# Fitting a nanobody to RsfS

A tryptophan on a strand of the ribosomal silencing factor RsfS offers a binder a broad, flat ring to lean on. Here a nanobody is modelled against the surface around it. All structures and outcomes below are computed, not measured, and real binding may differ.

Target: MDNFNDSKALAIEIAKILDKKKAQDVRVLKVESLTVLTDYFVIASGTSTTQVASLADEVEYELSQRGLEPYSTEGHDTKNWVLLDYSNVIVHVFVPNSRAYYDLEHLWADGEPVDISEYLTPDSSIE

Starting nanobody: QWQLVESGGGLVQAGGSLRLSCTASGFGFSIAGMGWYRQTAGNEREWVAFIIFERILFYADSVKGRFTISRDNAKNTVYLQMNSLKPEDTAVYYCAAIDGGGPYLESYWGQGTPVTVSS

Structure prediction before any mutation:
Amino acid sequence: MDNFNDSKALAIEIAKILDKKKAQDVRVLKVESLTVLTDYFVIASGTSTTQVASLADEVEYELSQRGLEPYSTEGHDTKNWVLLDYSNVIVHVFVPNSRAYYDLEHLWADGEPVDISEYLTPDSSIE
Amino acid sequence: QWQLVESGGGLVQAGGSLRLSCTASGFGFSIAGMGWYRQTAGNEREWVAFIIFERILFYADSVKGRFTISRDNAKNTVYLQMNSLKPEDTAVYYCAAIDGGGPYLESYWGQGTPVTVSS
């Protein structure tokens, strides 16, 4: 049985799914010390609305195979920003927009980055 | 032309409550998120609360447990219920909206509604 009660472990598993699916700029932030109502954010970028949808679908699919469904999902109409709410972990997948994306990251700027480099492949950090 | 119209500000005694509302209209795109920031004279704006779709993403530490953000998507309206108000909550409160309908996410903000909390 996967340990989905461990918020950090869940966030890392989601980050690994996104990395394997070639998401860009995959980050995990510990946010429980902030004023948001969750423990971790997992943040990633897709290059297009098609990839954003594909990334989000893959996370849902793989976690569903392990018996975990999101509490809610948002962003299906626009796909510029898809949110998967797993309660103690929230997944954000963006098509990058430098102004809005950076403004939202400013809200999370005090979040504690989790070092996930040991869980990602070296080629996933393409510049 | 788009508008963000804030209301509900005013003068209130410490310990009191106010409810701010902000209605978005005239946007040619879907609004992904809405929220509130505030500014006192001579200071930078600070985010107070932010909600994307139906998920609350942020409350500032200074307001946590006292303020509640909510959203009515059918009306394109966001609310900020402010309870147990303190003099340090005195500021101009600005509504913000995040456009998710175009090729870029862009933020927009209103003209602001002043809130004064007297001791």

Residues are numbered sequentially along each chain, not by an antibody scheme. Initially, the binder's Ala32, Ile52, Ile98 and Leu105, drawn from all three CDR loops, surround target Trp81. Binder Trp47, Phe50 and Phe58 gather on target Leu107.

Each candidate makes substitutions in the incumbent, the best nanobody so far, and replaces it only if predicted to bind better.

## The loops around target Trp81 and Leu107

With phenylalanine in place of Gly101, does the nanobody bind less well?

Prediction: Yes, less well. The glycine only grazes target Thr78 and Asn80, and the candidate has no reliable pose. This stretch of CDR3 may need glycine's flexibility or lack room for a ring.

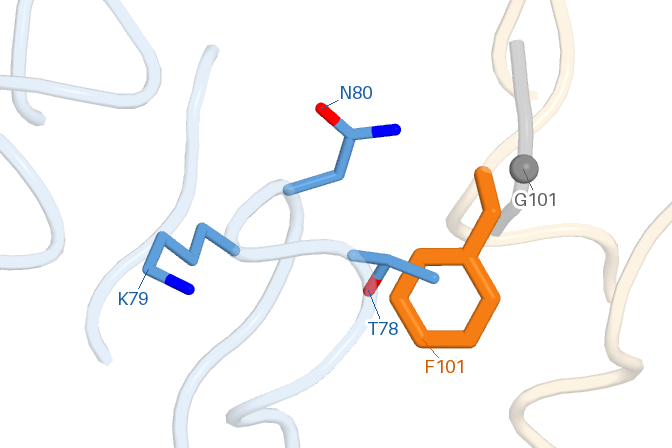
Phenylalanine (orange) in place of Gly101 (gray), overlaid on the earlier pose, with target Thr78, Lys79 and Asn80 in blue. Only one of the repeated predictions is pictured each time, with dashes for its possible hydrogen bonds; only those that persist from model to model count as bonds in the text.

Could glutamine in place of Ser30, tryptophan in place of Phe58 and histidine in place of Tyr104 weaken the interaction?

Prediction: Yes, likely by a lot. Of the original three, only Phe58 makes a firm contact, with target Leu107. Tryptophan may be too bulky there, but the candidate cannot be placed with confidence, and any of the changes could contribute.

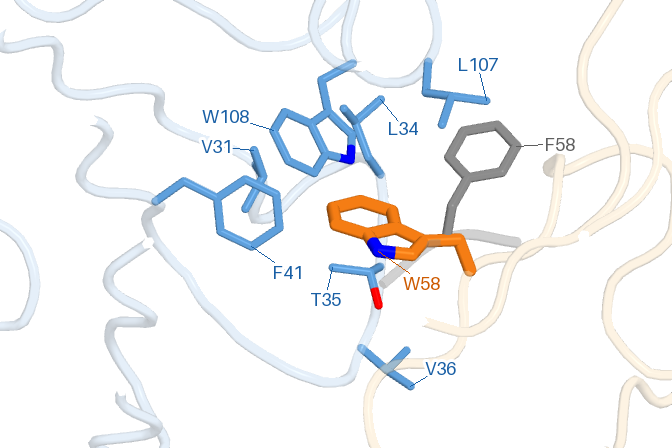
Tryptophan in place of Phe58, with target Leu34, Thr35, Phe41 and Leu107.

Would tyrosine in place of Phe53, arginine in place of Tyr59 and tryptophan in place of Leu105 be a gain or a loss for binding?

Prediction: A large loss. The original side chains rest on target Glu74 and Gly75, on Thr35, and on Trp81 and Phe94, respectively. Disturbing three packing sites together may be why no convincing pose emerges.

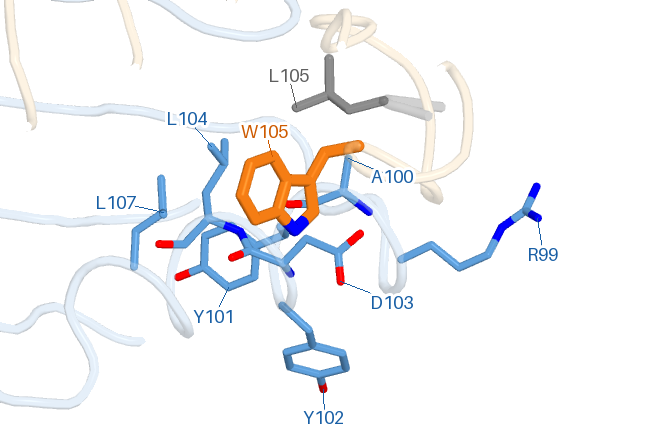
Tryptophan in place of Leu105, overlaid on the earlier pose, with target Ala100, Asp103 and Leu104.

Is leucine in place of Phe58, with glycine in place of Tyr104, expected to enhance or reduce affinity?

Prediction: Reduce it. Leucine still meets target Leu107, while position 104 trades a faint touch on target Asn97 for others on Arg99 and Ala100. The nanobody shifts, however: its Phe50 leaves target Leu107, and its Gly100 and Gly102 lose their backbone hydrogen bonds to target Asn80.

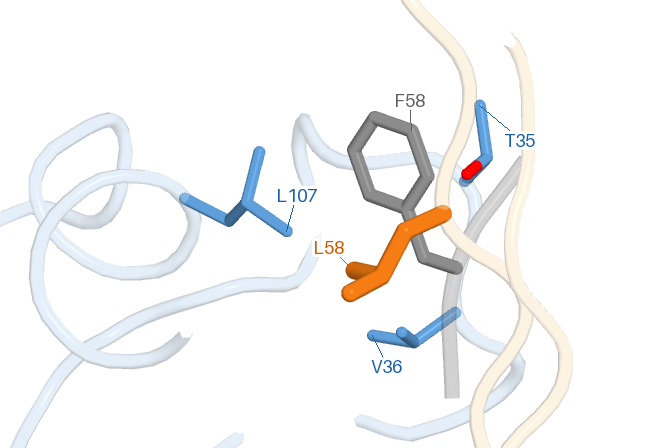
Leucine in place of Phe58, with target Thr35, Val36 and Leu107.

Do aspartate in place of Gly100 and lysine in place of Glu106 make a weaker binder?

Prediction: Yes, weaker. In the incumbent, the Gly100 backbone bonds to target Asn80, and Glu106 skims target Asn97 and Ala100. The new pose is too uncertain to show which charge change matters.

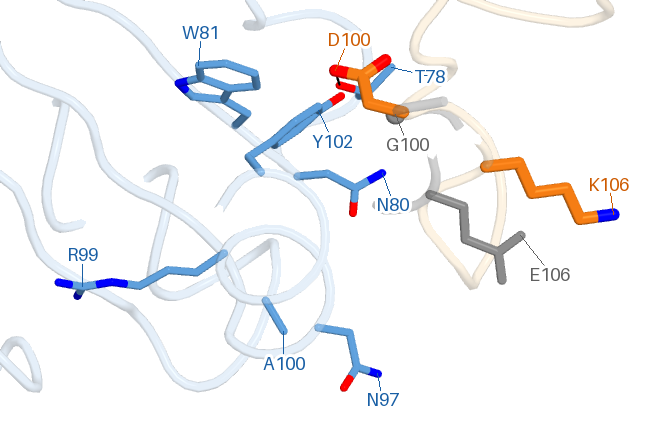
Aspartate in place of Gly100 and lysine in place of Glu106, with target Thr78, Asn80, Asn97 and Ala100.

Does the nanobody lose or gain affinity with arginine in place of Phe58 and aspartate in place of Glu106?

Prediction: It loses a great deal. No dependable pose remains. Glu106 is only marginally in contact, so the likelier cause is a charge replacing the ring against the target's hydrophobic Leu107.

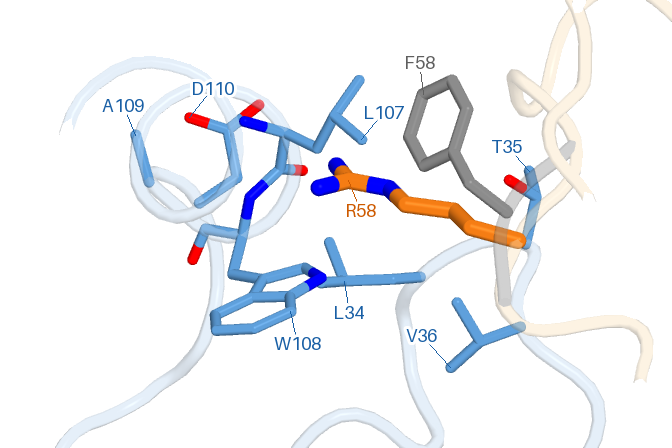
Arginine in place of Phe58, overlaid on the earlier pose, with target Leu34, Leu107 and Trp108.

Does a candidate with isoleucine in place of Ala32, arginine in place of Ile52 and glycine in place of Glu54 bind less well?

Prediction: Yes, less well. Ala32 and Ile52 both lie against target Trp81, while Glu54 has no steady partner. Extra bulk and charge could crowd that ring, though there is no trustworthy pose to confirm it.

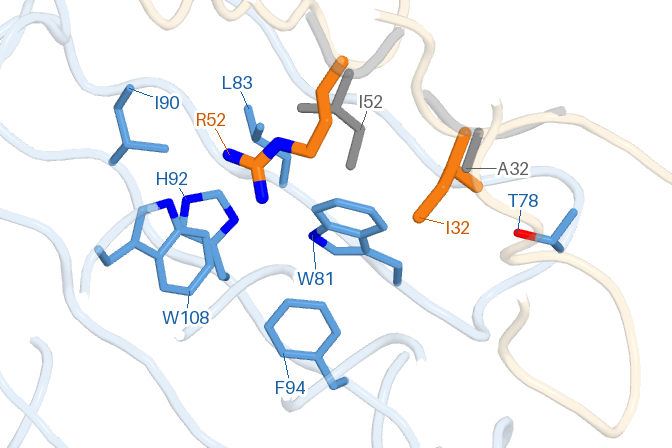
Arginine in place of Ile52 and isoleucine in place of Ala32, overlaid on the earlier pose, with target Trp81, Leu83 and His92.

## CDR2 and its neighbours

Could threonine in place of Ile52 and leucine in place of Ile56 weaken the interaction?

Prediction: Yes, severely. Ile52 sits on target Trp81, whereas Ile56 merely brushes target Leu37. The candidate's placement is unresolved, but a smaller, more polar threonine would plausibly cover the tryptophan poorly.

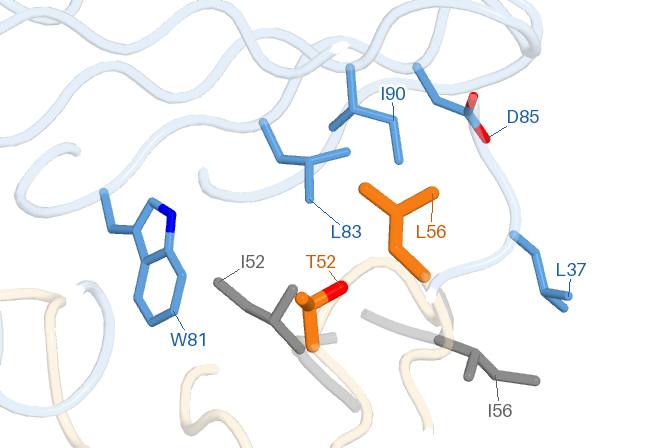
Leucine in place of Ile56 and threonine in place of Ile52, with target Leu37, Trp81 and Ile90.

Would glutamate in place of Leu57 and leucine in place of Phe58 be a gain or a loss?

Prediction: A gain, and this becomes the incumbent. Position 57 goes from grazing target Val36 to a backbone hydrogen bond with target Thr35. Leu58 keeps target Leu107 and adds Leu34, Thr35 and Phe41. Binder Tyr37 and Lys64 gain bonds to the target backbone at Asp103 and Ser33, although binder Gly100 loses its bond to Asn80.

The same leucine fared worse alongside glycine at 104, so its fit seems to depend on the surrounding residues.

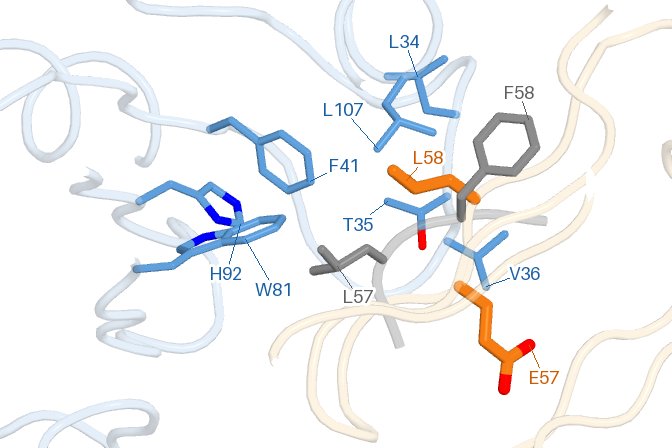
Leucine in place of Phe58 and glutamate in place of Leu57, with target Leu34, Thr35, Phe41 and Leu107.

Is proline in place of Phe50, with alanine in place of Ser107, expected to enhance or reduce affinity?

Prediction: Reduce it sharply. The candidate gives up a ring on target Leu107 and a hydroxyl bonded to target Asp103, and finds no clear pose. Proline may also distort the binder's strand.

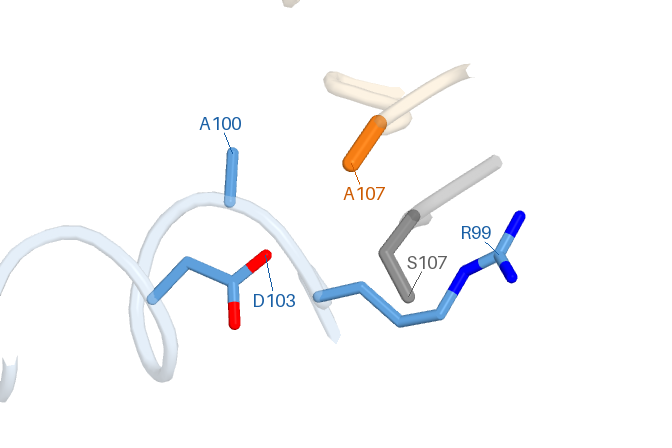
Alanine in place of Ser107, with target Arg99, Ala100 and Asp103.

Do valine in place of Ile52, leucine in place of Tyr59 and aspartate in place of Ser107 make a weaker binder?

Prediction: Yes, much weaker. In the incumbent, Ile52 contacts target Trp81 and His92, Tyr59 lightly touches target Leu34, and Ser107 bonds to target Asp103. With no reliable new pose, reduced packing and repulsion between aspartates are only plausible explanations.

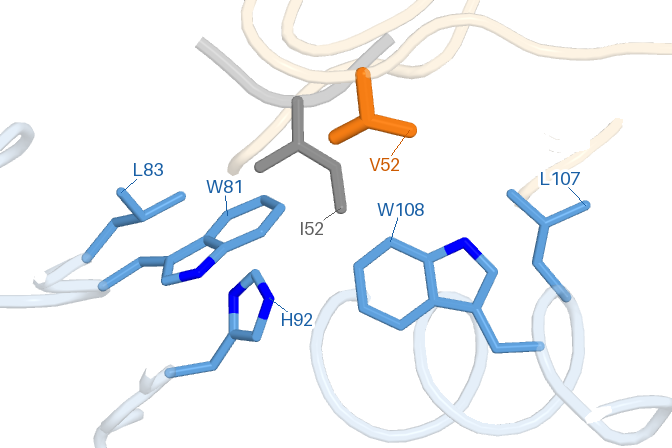
Valine in place of Ile52, with target Trp81, Leu83 and His92.

## The target's polar edge, Glu74 to Asn80

Does the nanobody lose or gain affinity with just aspartate in place of Gly100?

Prediction: It gains, and the substitution is kept. Where glycine now barely reaches target Asn80, aspartate hydrogen-bonds to both Asn80 and Thr78 and nestles against the latter. Among other adjustments, binder Leu105 gains a backbone bond to target Ser98, while binder Ile98 leaves Trp81.

The earlier loss with this aspartate may therefore reflect the accompanying lysine at 106, or the older CDR2.

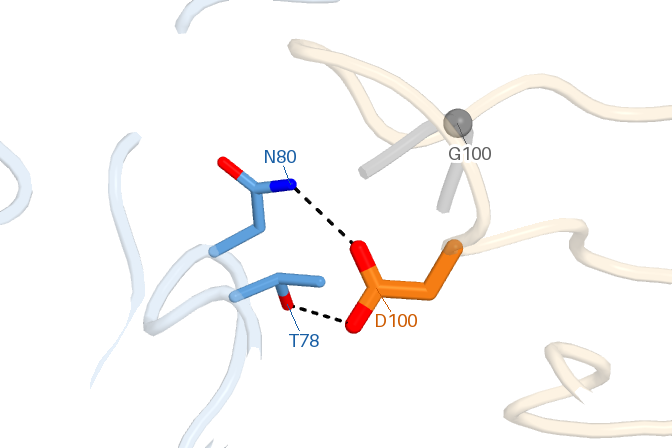
Aspartate in place of Gly100, with target Thr78 and Asn80.

With lysine in place of Ser30 and glycines in place of Phe53 and Tyr104, does the nanobody bind less well?

Prediction: No, it binds better, and all three carry forward. Position 30, previously without a steady partner, forms a salt bridge with target Asp77. Gly53 gives up the ring's packing on target Glu74, Gly75, Trp81 and Leu83, but neighbouring binder Glu54 gains a backbone bond to Glu74, perhaps because the loop bends more freely. Position 104 makes only glancing contacts before and after. No single substitution can take the credit.

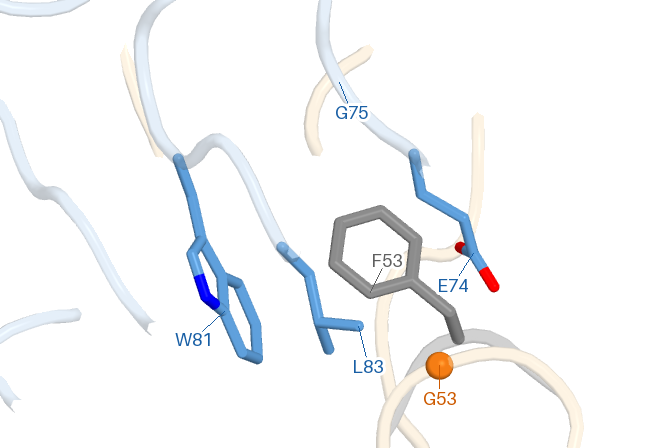
Glycine in place of Phe53, with target Glu74, Gly75, Trp81 and Leu83.

Could proline in place of Gly102 weaken the interaction?

Prediction: Yes, greatly. The position itself loses only a light touch on target Asn80. Farther away, binder Lys30 switches from target Asp77 to Glu74, and binder Tyr37 and Glu54 lose their bonds to target Asp103 and Glu74. A stiffer CDR3 may unsettle the wider interface.

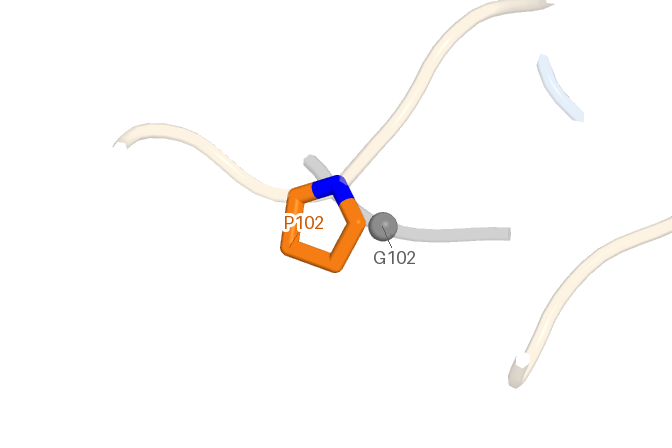
Proline in place of Gly102, with no target residue near enough to draw.

Would proline in place of Gly101 and lysine in place of Glu106 be a gain or a loss?

Prediction: A large loss. Proline finds target Asn80 and Val95 where glycine had no steady contact, and lysine loses glutamate's faint touch on target Ala100. Despite some added packing, binder Lys30, Tyr37 and Trp47 lose their links to target Asp77, Asp103 and Leu34, which may cost more.

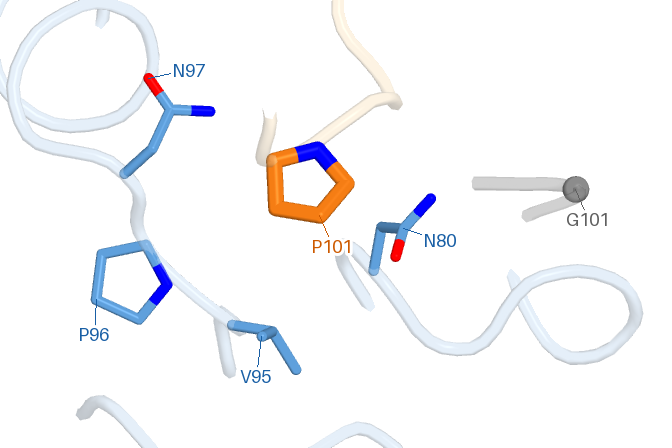
Proline in place of Gly101, with the old binder overlaid on the new pose beside target Asn80, Val95, Pro96 and Asn97.

## The hydrophobic centre

Is valine in place of Ala32, with tyrosine in place of Phe50, expected to enhance or reduce affinity?

Prediction: Reduce it. Valine keeps target Trp81 and adds Glu74 and Leu83, while tyrosine stays on target Leu107. Yet binder Tyr37 and Leu105 lose hydrogen bonds to target Asp103 and Ser98, suggesting that the larger side chains disturb the fit.

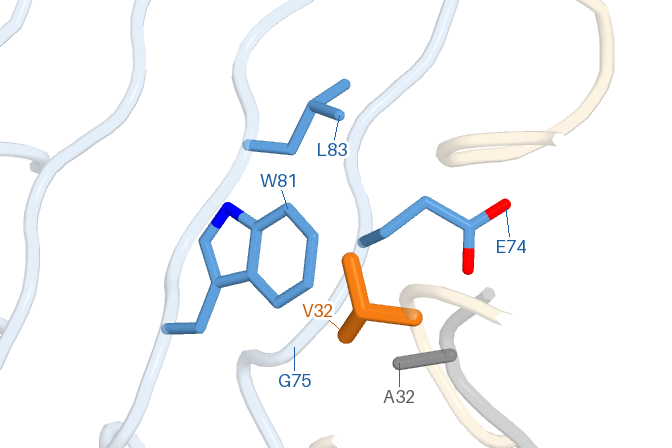
Valine in place of Ala32, with target Glu74, Trp81 and Leu83.

## What the RsfS surface wants

The best design overall carries Lys30, Gly53, Glu57, Leu58, Asp100 and Gly104. It has a confidently modelled interface and is predicted to bind far better than the starting nanobody.

Final nanobody: QWQLVESGGGLVQAGGSLRLSCTASGFGFKIAGMGWYRQTAGNEREWVAFIIGERIELYADSVKGRFTISRDNAKNTVYLQMNSLKPEDTAVYYCAAIDDGGPGLESYWGQGTPVTVSS

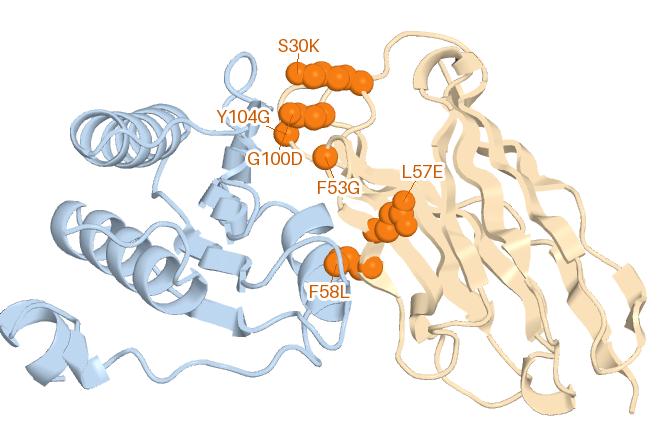
The final complex, with the target pale blue, the binder pale orange and side chains that differ from the start as orange spheres.

The predictions favor a hydrophobic centre, with binder Ala32, Ile52, Ile98 and Leu105 around target Trp81, and binder Trp47, Phe50 and Leu58 on target Leu107. Around it they favor complementary polar groups: binder Asp100 for target Thr78 and Asn80, Lys30 for Asp77, Arg55 for Asp85, and Ser107 for Asp103. Of the retained substitutions, only Asp100 shows a benefit on its own.

They also favor keeping the binder's glycines at 101 and 102. More tentatively, since these changes come only in combinations, they argue against extra bulk at binder positions 32 and 105, replacing Phe50, Ile52 or Ser107, tryptophan or arginine at 58, and lysine at 106.